# Side-chain swaps in a minibinder against a Nosema SKP1 protein

The target is the SKP1 component dimerisation domain-containing protein from Nosema.

Target sequence: MLIIKTIDGVEKHLEGAHLSKSLLFKHLSLLKSHNPLDILVSSEILDQIIRFMEIDTNVLSAQYTPLDIKFKTCDFDFFSDCTNNTLVELCNASNYLNYPYLLELTCKILANRMQYRPTEELRELIGQGNEIIEDTDDDINKELEWLSSSE

Starting minibinder sequence: SKEKLKKAVRELAEYLKKELSKENFDEFIRLLKEFLSNVKNGKSKEEIGDVYEDIFDLIKDNGVDTSLAMKVFMHVFQFN

Here is the predicted structure of the unmutated complex.
Amino acid sequence: MLIIKTIDGVEKHLEGAHLSKSLLFKHLSLLKSHNPLDILVSSEILDQIIRFMEIDTNVLSAQYTPLDIKFKTCDFDFFSDCTNNTLVELCNASNYLNYPYLLELTCKILANRMQYRPTEELRELIGQGNEIIEDTDDDINKELEWLSSSE
Amino acid sequence: SKEKLKKAVRELAEYLKKELSKENFDEFIRLLKEFLSNVKNGKSKEEIGDVYEDIFDLIKDNGVDTSLAMKVFMHVFQFN
């Protein structure tokens, strides 16, 4: 049993089925808190994630390969009416909750939508991001140099 | 700290190394280094976004999958 509180103040009581898909929920349940734990997801977005969790039959290993995922048609259909803004929120929430299948699915849906759309739609998504992750580590640059030179 | 971004960037680079010509991969790497430098140096969202658009267009114009590039986008422009 995990009790959480959304950013808009809604309490949710979560049990085993919901905990298995989100590593964050799994870790929070181990705290055995009697008080609601605050999470950075709105109730509207969380409700959609919970509904998807109820139908999600996929099991990904911790070391899955994103491009090897075989997405189900019904999973695309589940989100077919979502706006780009809602998909970005679902993607961000999936990353925050550490829910890898939903993260990869929402990224795939967004990428498919952006493939043939005007540049303004991609710029609009860029504008929705409020925080840019600071990269203070040069390890990525060294790895990229190796990849470039090893050909 | 930024391990998810690093993982997403690695996944994208390894995929594109297999899928792009040497010339296009070298251009991708040049753009990606500029992108990451702009992030590190605190450039505006618009400056960072302009380079990202060039990366996305390069991948799209080569007819290869763009979902890994979208994942890099999500890790850079997250609301946290």

All structures and binding changes here are computed predictions, not laboratory measurements.

## 1. A13L/F56H

In the starting binder, the first template, A13 grazes target L144 and L147, while F56 rests against target M114 and L122. When A13L/F56H is applied, predicted contact with the target weakens sharply. L13 meets target L144, but H56 holds no steady contact and the binder shifts. The more polar histidine may suit this hydrophobic patch poorly, although neither swap is tested alone.

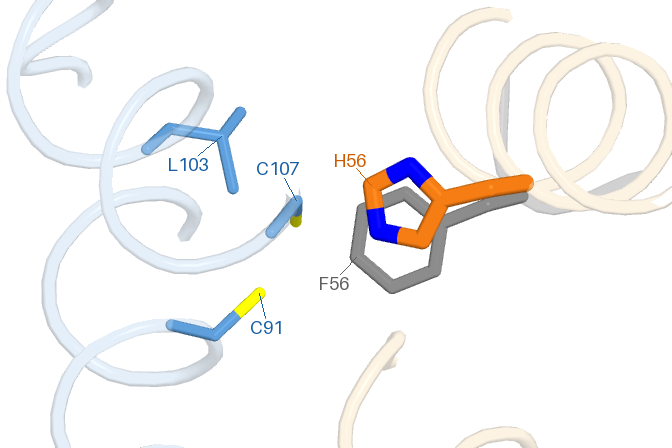
F56H with target C91, L103 and C107, the old binder overlaid on the new pose (old side chain gray, new orange, target residues blue). In every panel, a dashed line is a polar contact in that particular model; a bond that most other predictions lack is treated as absent in the text.

## 2. S67D/F77N

On binder helix 4, S67 touches target K108 and F77 leans on target I126. After S67D/F77N, the binder is predicted to show a large loss in affinity. D67 adds a salt bridge to K108, and N77 stays beside I126 while hydrogen-bonding to the backbone of target L125. These polar bonds probably cannot repay the loss of a large nonpolar ring.

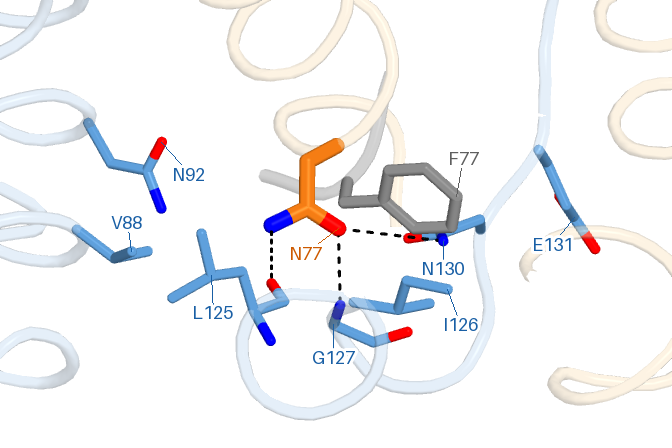
F77N near target L125, I126 and N130.

## 3. A13T/D57L

Binder A13 only brushes target L144 and L147, and D57, on helix 3, has no regular partner. The A13T/D57L variant looks like an improvement in predicted binding and becomes the template. T13 settles against target L147, while L57 and its neighbor F56 both reach target P118. Extra nonpolar contact at either site could account for the gain.

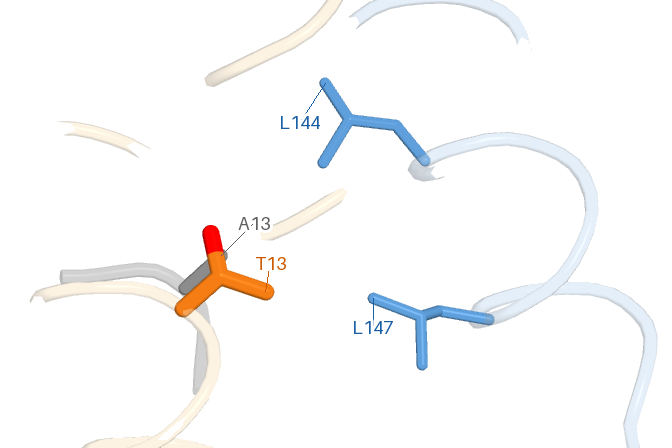
A13T beside target L144 and L147.

## 4. S1L/I29Y

S1, at the binder's tip, skims target I133, and I29, on helix 2, lightly touches target L144 and S148. When S1L/I29Y is applied, contact with the target is expected to weaken. L1 lies against I133, and Y29 contacts L144 and S148 and hydrogen-bonds to the target backbone. Binder K33 loses L144, possibly through crowding, but the contacts give no clear explanation.

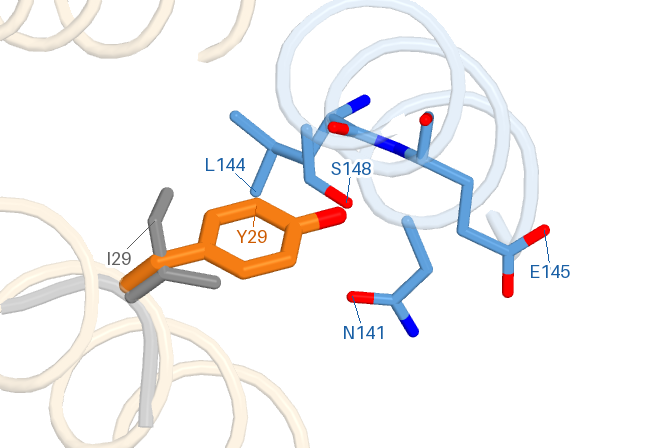
I29Y with target N141, L144, E145 and S148.

## 5. E3M/E11Y

On binder helix 1, E3 lies near the like-charged target D137, and E11 touches target P66. After E3M/E11Y, modelled affinity falls below the template's. M3 finds no partner, while Y11 covers target T65 and P66. Binder F56 loses target P118 and L122, which may outweigh any relief of charge repulsion.

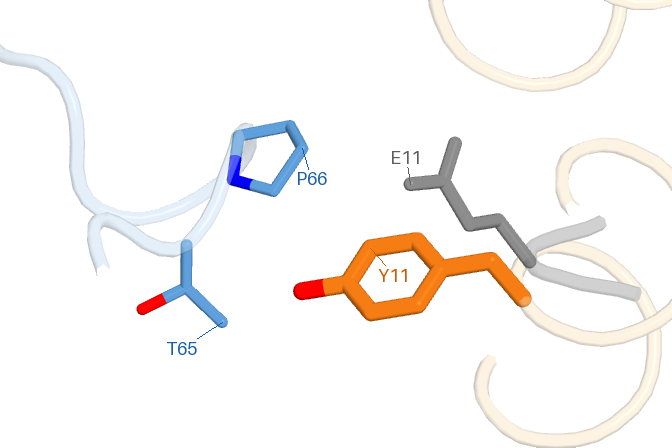
E11Y beside target T65 and P66.

## 6. V39I/Q78F

Binder V39, on helix 2, skims the target loop around I132. Q78, ending helix 4, touches target I133 and shares a backbone hydrogen bond with target E131. In the prediction, V39I/Q78F looks like a step forward, and both swaps join A13T/D57L in the template.

I39 remains peripheral, whereas F78 nestles against target V88, L125, Q128 and G129, with a backbone hydrogen bond to N130. Binder L36 also gains target I140 and L144. Burying the ring is a plausible source of the gain, though I39 may contribute.

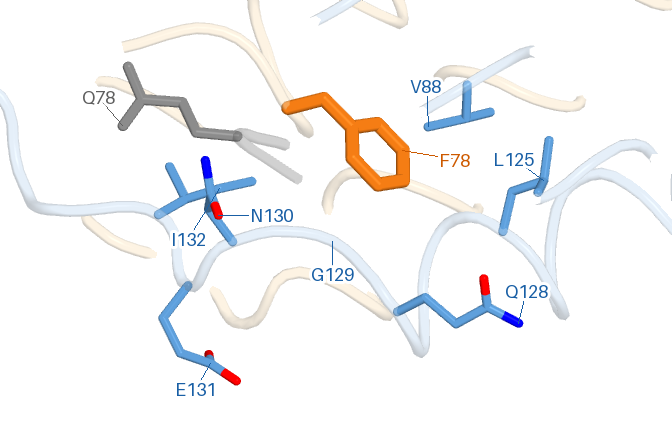
Q78F among target V88, L125, Q128, G129 and N130.

## 7. K6R/L57Y

Binder K6 touches target E143, and L57 sits on target P118. When K6R/L57Y is applied, predicted binding persists essentially unchanged, and the template is kept. R6 forms a salt bridge with E143 and reaches target D139 and K142. Y57 meets target T119 and L122 and bonds to the M114 backbone. Binder F56 loses P118, so gains and losses may cancel.

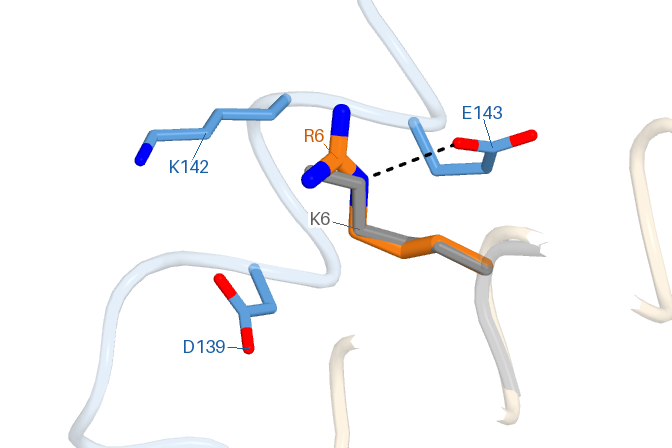
K6R with target D139, K142 and E143.

## 8. K4R/K33R

Binder K4 grazes target N95, while K33 lies along target L144 and L147 and hydrogen-bonds to S148. After K4R/K33R, the binder shows parity in computed affinity, and neither swap is retained. R4 hydrogen-bonds to N95, while R33 keeps only the S148 bond. Both swaps preserve charge and appear to trade packing for polar contact.

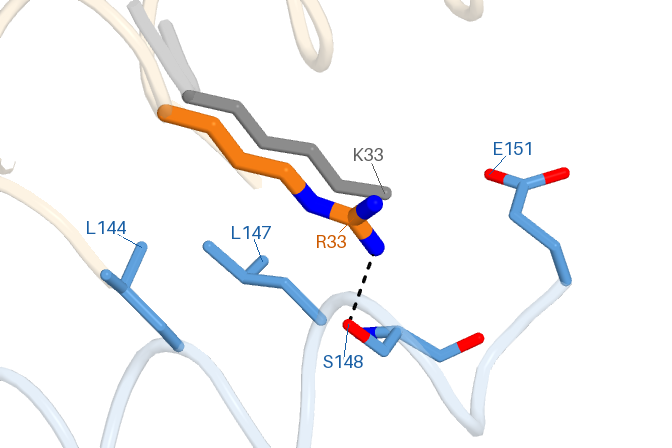
K33R near target L144, L147, S148 and E151.

## 9. G49Y/F78Q

G49, on binder helix 3, scarcely reaches target I126, and F78 occupies the site by target V88 and L125. The G49Y/F78Q variant looks like a step backward in predicted binding. Y49 contacts target L122, R123 and I126, while Q78 returns to target E131 and I133. This fits a preference for a hydrophobic residue at binder position 78, although the bulk of Y49 could also cost something.

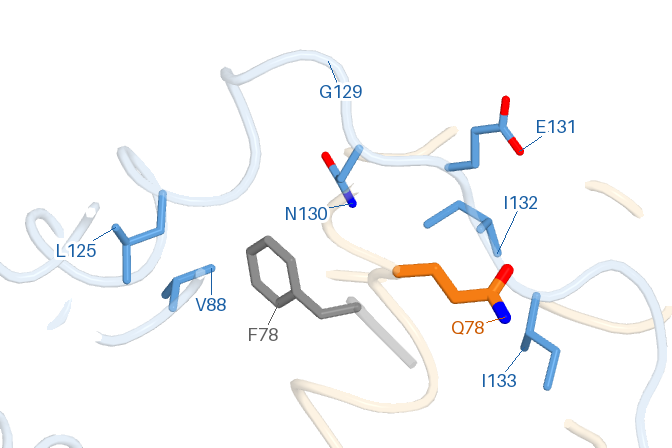
F78Q with target V88, L125, E131 and I133.

## 10. K71F/F77Y

Binder K71 lies across target L103, E104 and C107, forming a salt bridge with E104. F77 contacts target I126 and I132. When K71F/F77Y is applied, predicted contact weakens drastically. The binder cannot be placed reliably, so its new contacts are unknown. Losing the charge pair or adding a hydroxyl beside nonpolar residues could be responsible.

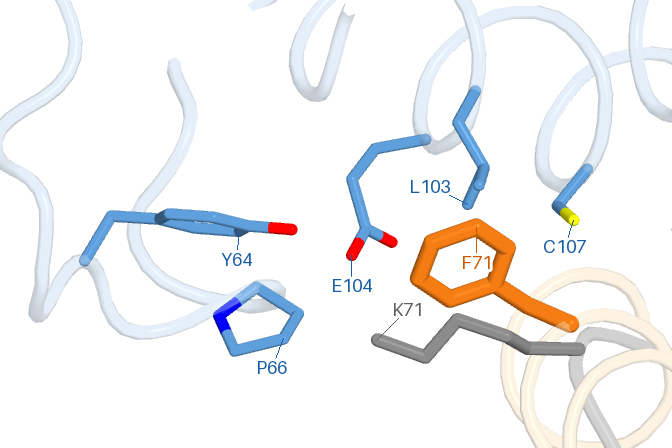
K71F overlaid on the earlier design's pose, near target L103, E104 and C107.

## 11. L36I/K45Y

Binder L36 rests on target I140 and L144. K45, on helix 3, pairs with target E131 and hydrogen-bonds to the backbone of I126, G127 and G129. After L36I/K45Y, the binder is expected to lose affinity. I36 touches target D137 and I140, and Y45 touches I126 and G127 without those polar bonds. Tyrosine probably cannot replace lysine's charged amine at this turn.

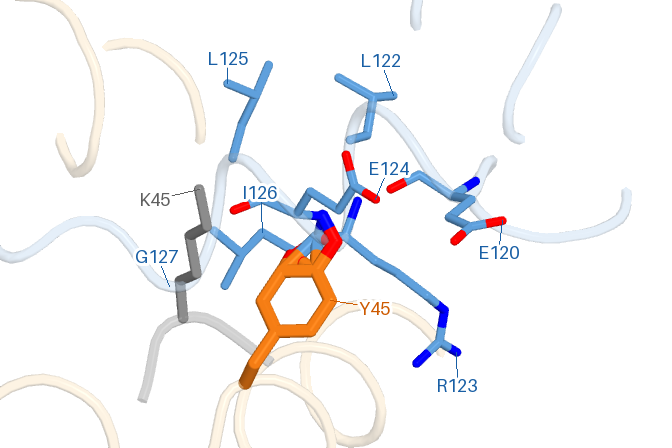
K45Y near target I126 and G127, the old binder overlaid on the new pose.

## 12. K17E/L32F

Binder K17 hydrogen-bonds to the backbone of target S150, and L32 touches target L147. For predicted binding, K17E/L32F looks like a wash, so the template stands. E17 merely brushes L147, and F32 moves to target L144. The S150 bond seems dispensable, and phenylalanine apparently substitutes one hydrophobic contact for another.

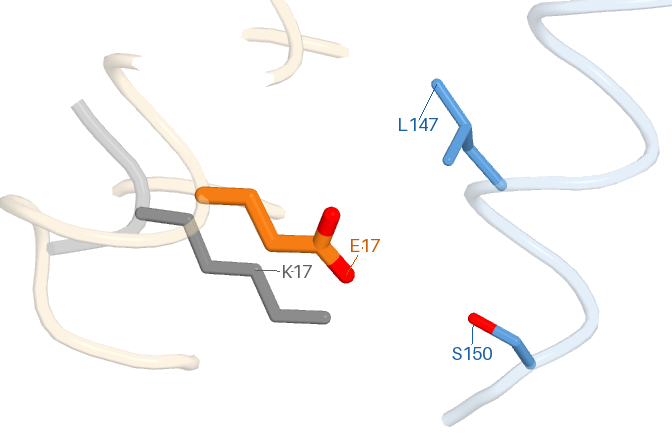
K17E beside target L147 and S150.

## 13. K6H/F78L

Binder K6 contacts target E143, and F78 sits against target V88, L125, Q128 and G129. When K6H/F78L is applied, modelled binding holds steady, and the template is unchanged. H6 turns to target I140, while L78 retains V88 and L125. Together with variant 9, this suggests that hydrophobic contact matters more here than aromaticity.

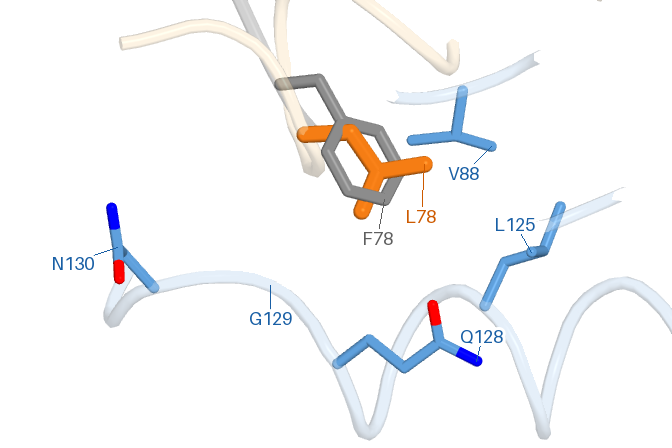
F78L among target V88, L125, Q128 and G129.

## 14. R10H/F73R

Binder R10 forms a salt bridge with target E143 and leans on W146. F73, on helix 4, faces target L122, L125 and I126. After R10H/F73R, predicted affinity drops steeply. H10 hardly reaches E143, and R73 only skims the three nonpolar residues. A charge on this hydrophobic surface is probably costly, and the broken salt bridge may add to the loss.

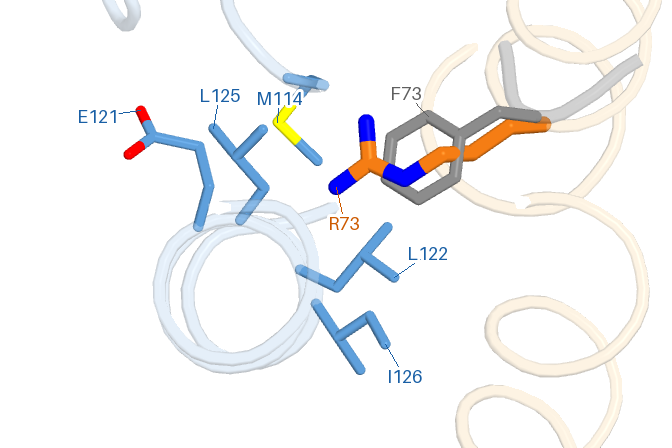
F73R with target M114, L122, L125 and I126.

## 15. K33R/L68K

Binder K33 contacts target L144, L147 and S148, and L68, on helix 4, covers target P66 and L67. The K33R/L68K variant looks like a major setback in predicted binding. No dependable binding arrangement emerges. Because K33R is tolerated in variant 8, suspicion falls on L68K, which brings a charge to a nonpolar contact.

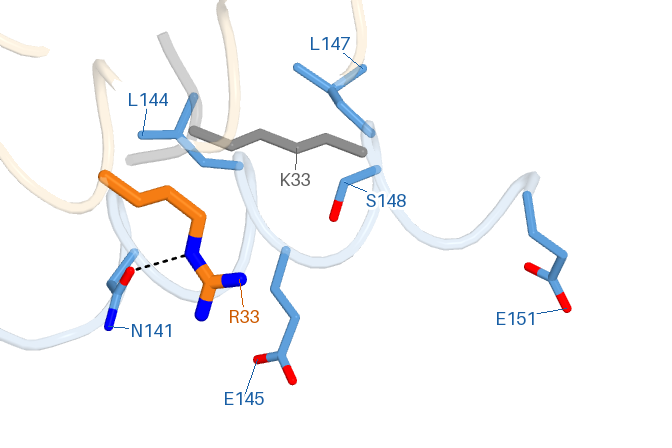
K33R near target L144, E145, L147 and S148.

## 16. L32F/K60E

Binder L32 touches target L147, and K60, on helix 3, touches target Q115 and P118. When L32F/K60E is applied, predicted binding stays level, and neither swap is carried forward. F32 again meets target L144, and E60 keeps Q115. The charge reversal may be tolerated because K60 has no salt bridge to the target to lose.

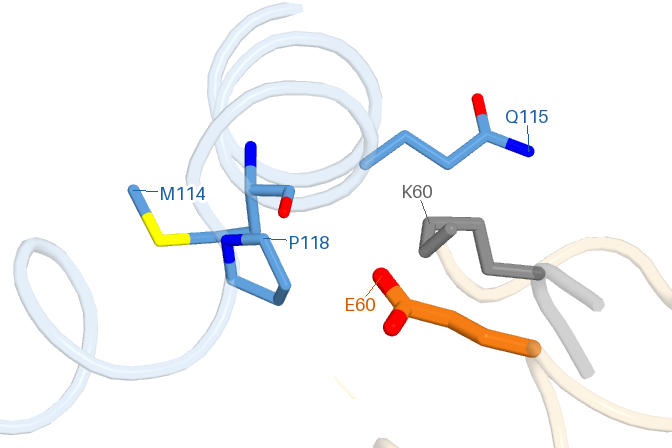
K60E beside target M114, Q115 and P118.

## 17. L32D/K71M

Binder L32 lies on target L147, and K71 pairs with target E104 alongside L103 and C107. After L32D/K71M, the binder shows a large loss in computed affinity. Its placement is too uncertain to assign contacts. Aspartate puts a charge at a hydrophobic position, and methionine removes the salt bridge, as phenylalanine does in variant 10. Either could be the cause.

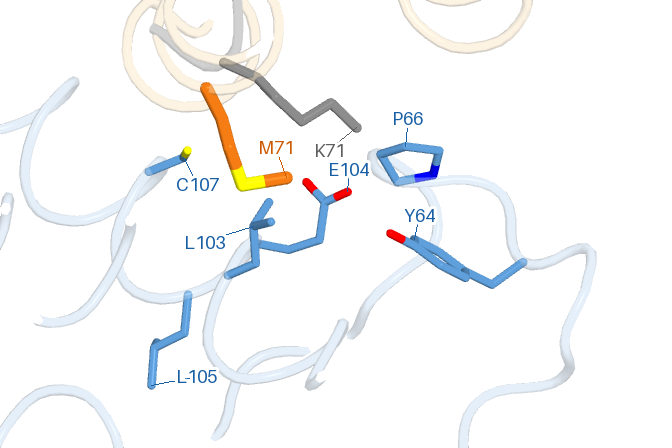
K71M overlaid on the earlier design's pose, near target L103, E104 and C107.

## 18. T13A/K18E

Binder T13 touches target W146 and L147, while K18 has no lasting target contact. In the prediction, T13A/K18E looks like a draw, and the template remains. A13 again grazes target L144 and L147, E18 stays unengaged, and binder F25 picks up L147. This hints that D57L matters more than A13T in variant 3, although the surrounding sequence differs.

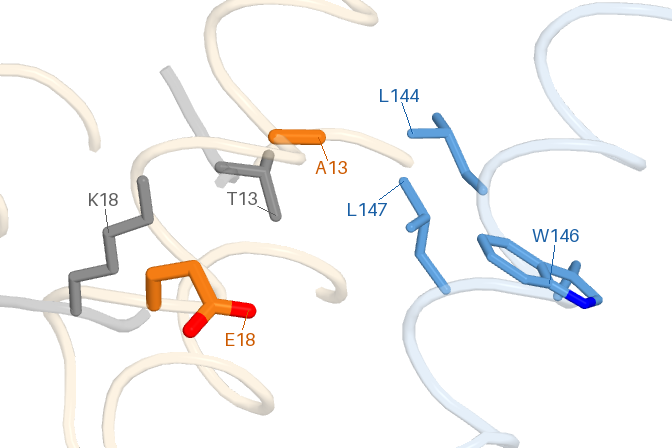
T13A/K18E with target L144, W146 and L147.

## 19. L68I/F77M

Binder L68 covers target P66 and L67, and F77 contacts target I126 and I132, with a backbone bond to N130. When L68I/F77M is applied, contact with the target is predicted to weaken greatly. No trustworthy pose results. Both replacements are hydrophobic, so side-chain shape probably matters at one or both positions.

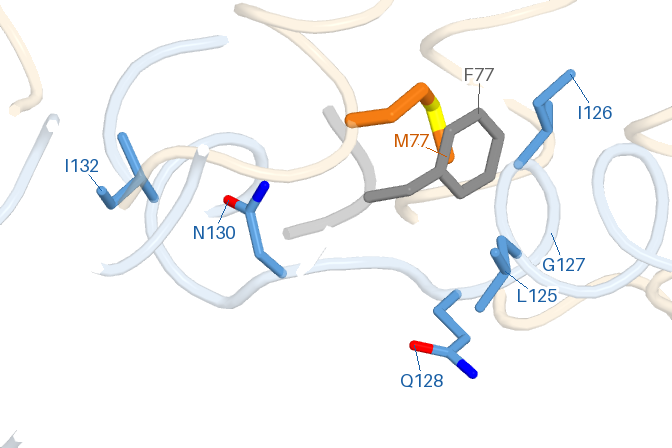
F77M near target L125, I126, N130 and I132.

## The best design and what the target favors

The best design is variant 6, which carries A13T/V39I/D57L/Q78F and is predicted to bind far better than the start.

Final sequence: SKEKLKKAVRELTEYLKKELSKENFDEFIRLLKEFLSNIKNGKSKEEIGDVYEDIFLLIKDNGVDTSLAMKVFMHVFFFN

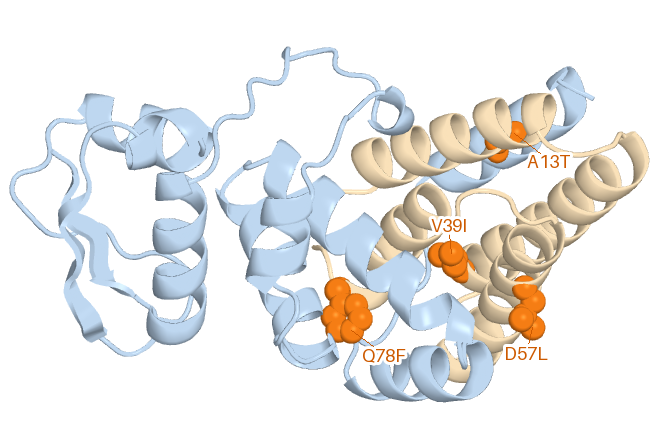
The final complex, with the target pale blue, the binder pale orange and side chains that differ from the start as orange spheres.

The predictions favor a hydrophobic face on binder helix 4. L68 covers target P66 and L67, F73 and F77 share the target surface formed by L122, L125, I126 and I132, and phenylalanine or leucine at position 78 reaches target V88 and L125. Binder M70, M74 and F79 extend this face but are untested. On helix 3, F56 and L57 cover the area around target P118, while on helix 2, leucine or phenylalanine at position 32 suits the target's C-terminal helix.

Around this core, the predictions favor keeping positive binder residues opposite target glutamates: K71 with E104, K45 with E131 and the nearby backbone, and R10 with E143. Binder positions 4, 6, 17, 18 and 60 appear more permissive.

Because the swaps come in pairs, these individual preferences are inferences. The predictions argue against polar or charged residues at binder positions 32, 56, 68, 73 and 77, against removing those salt bridges, and against adding bulk for new contacts at the expense of established ones.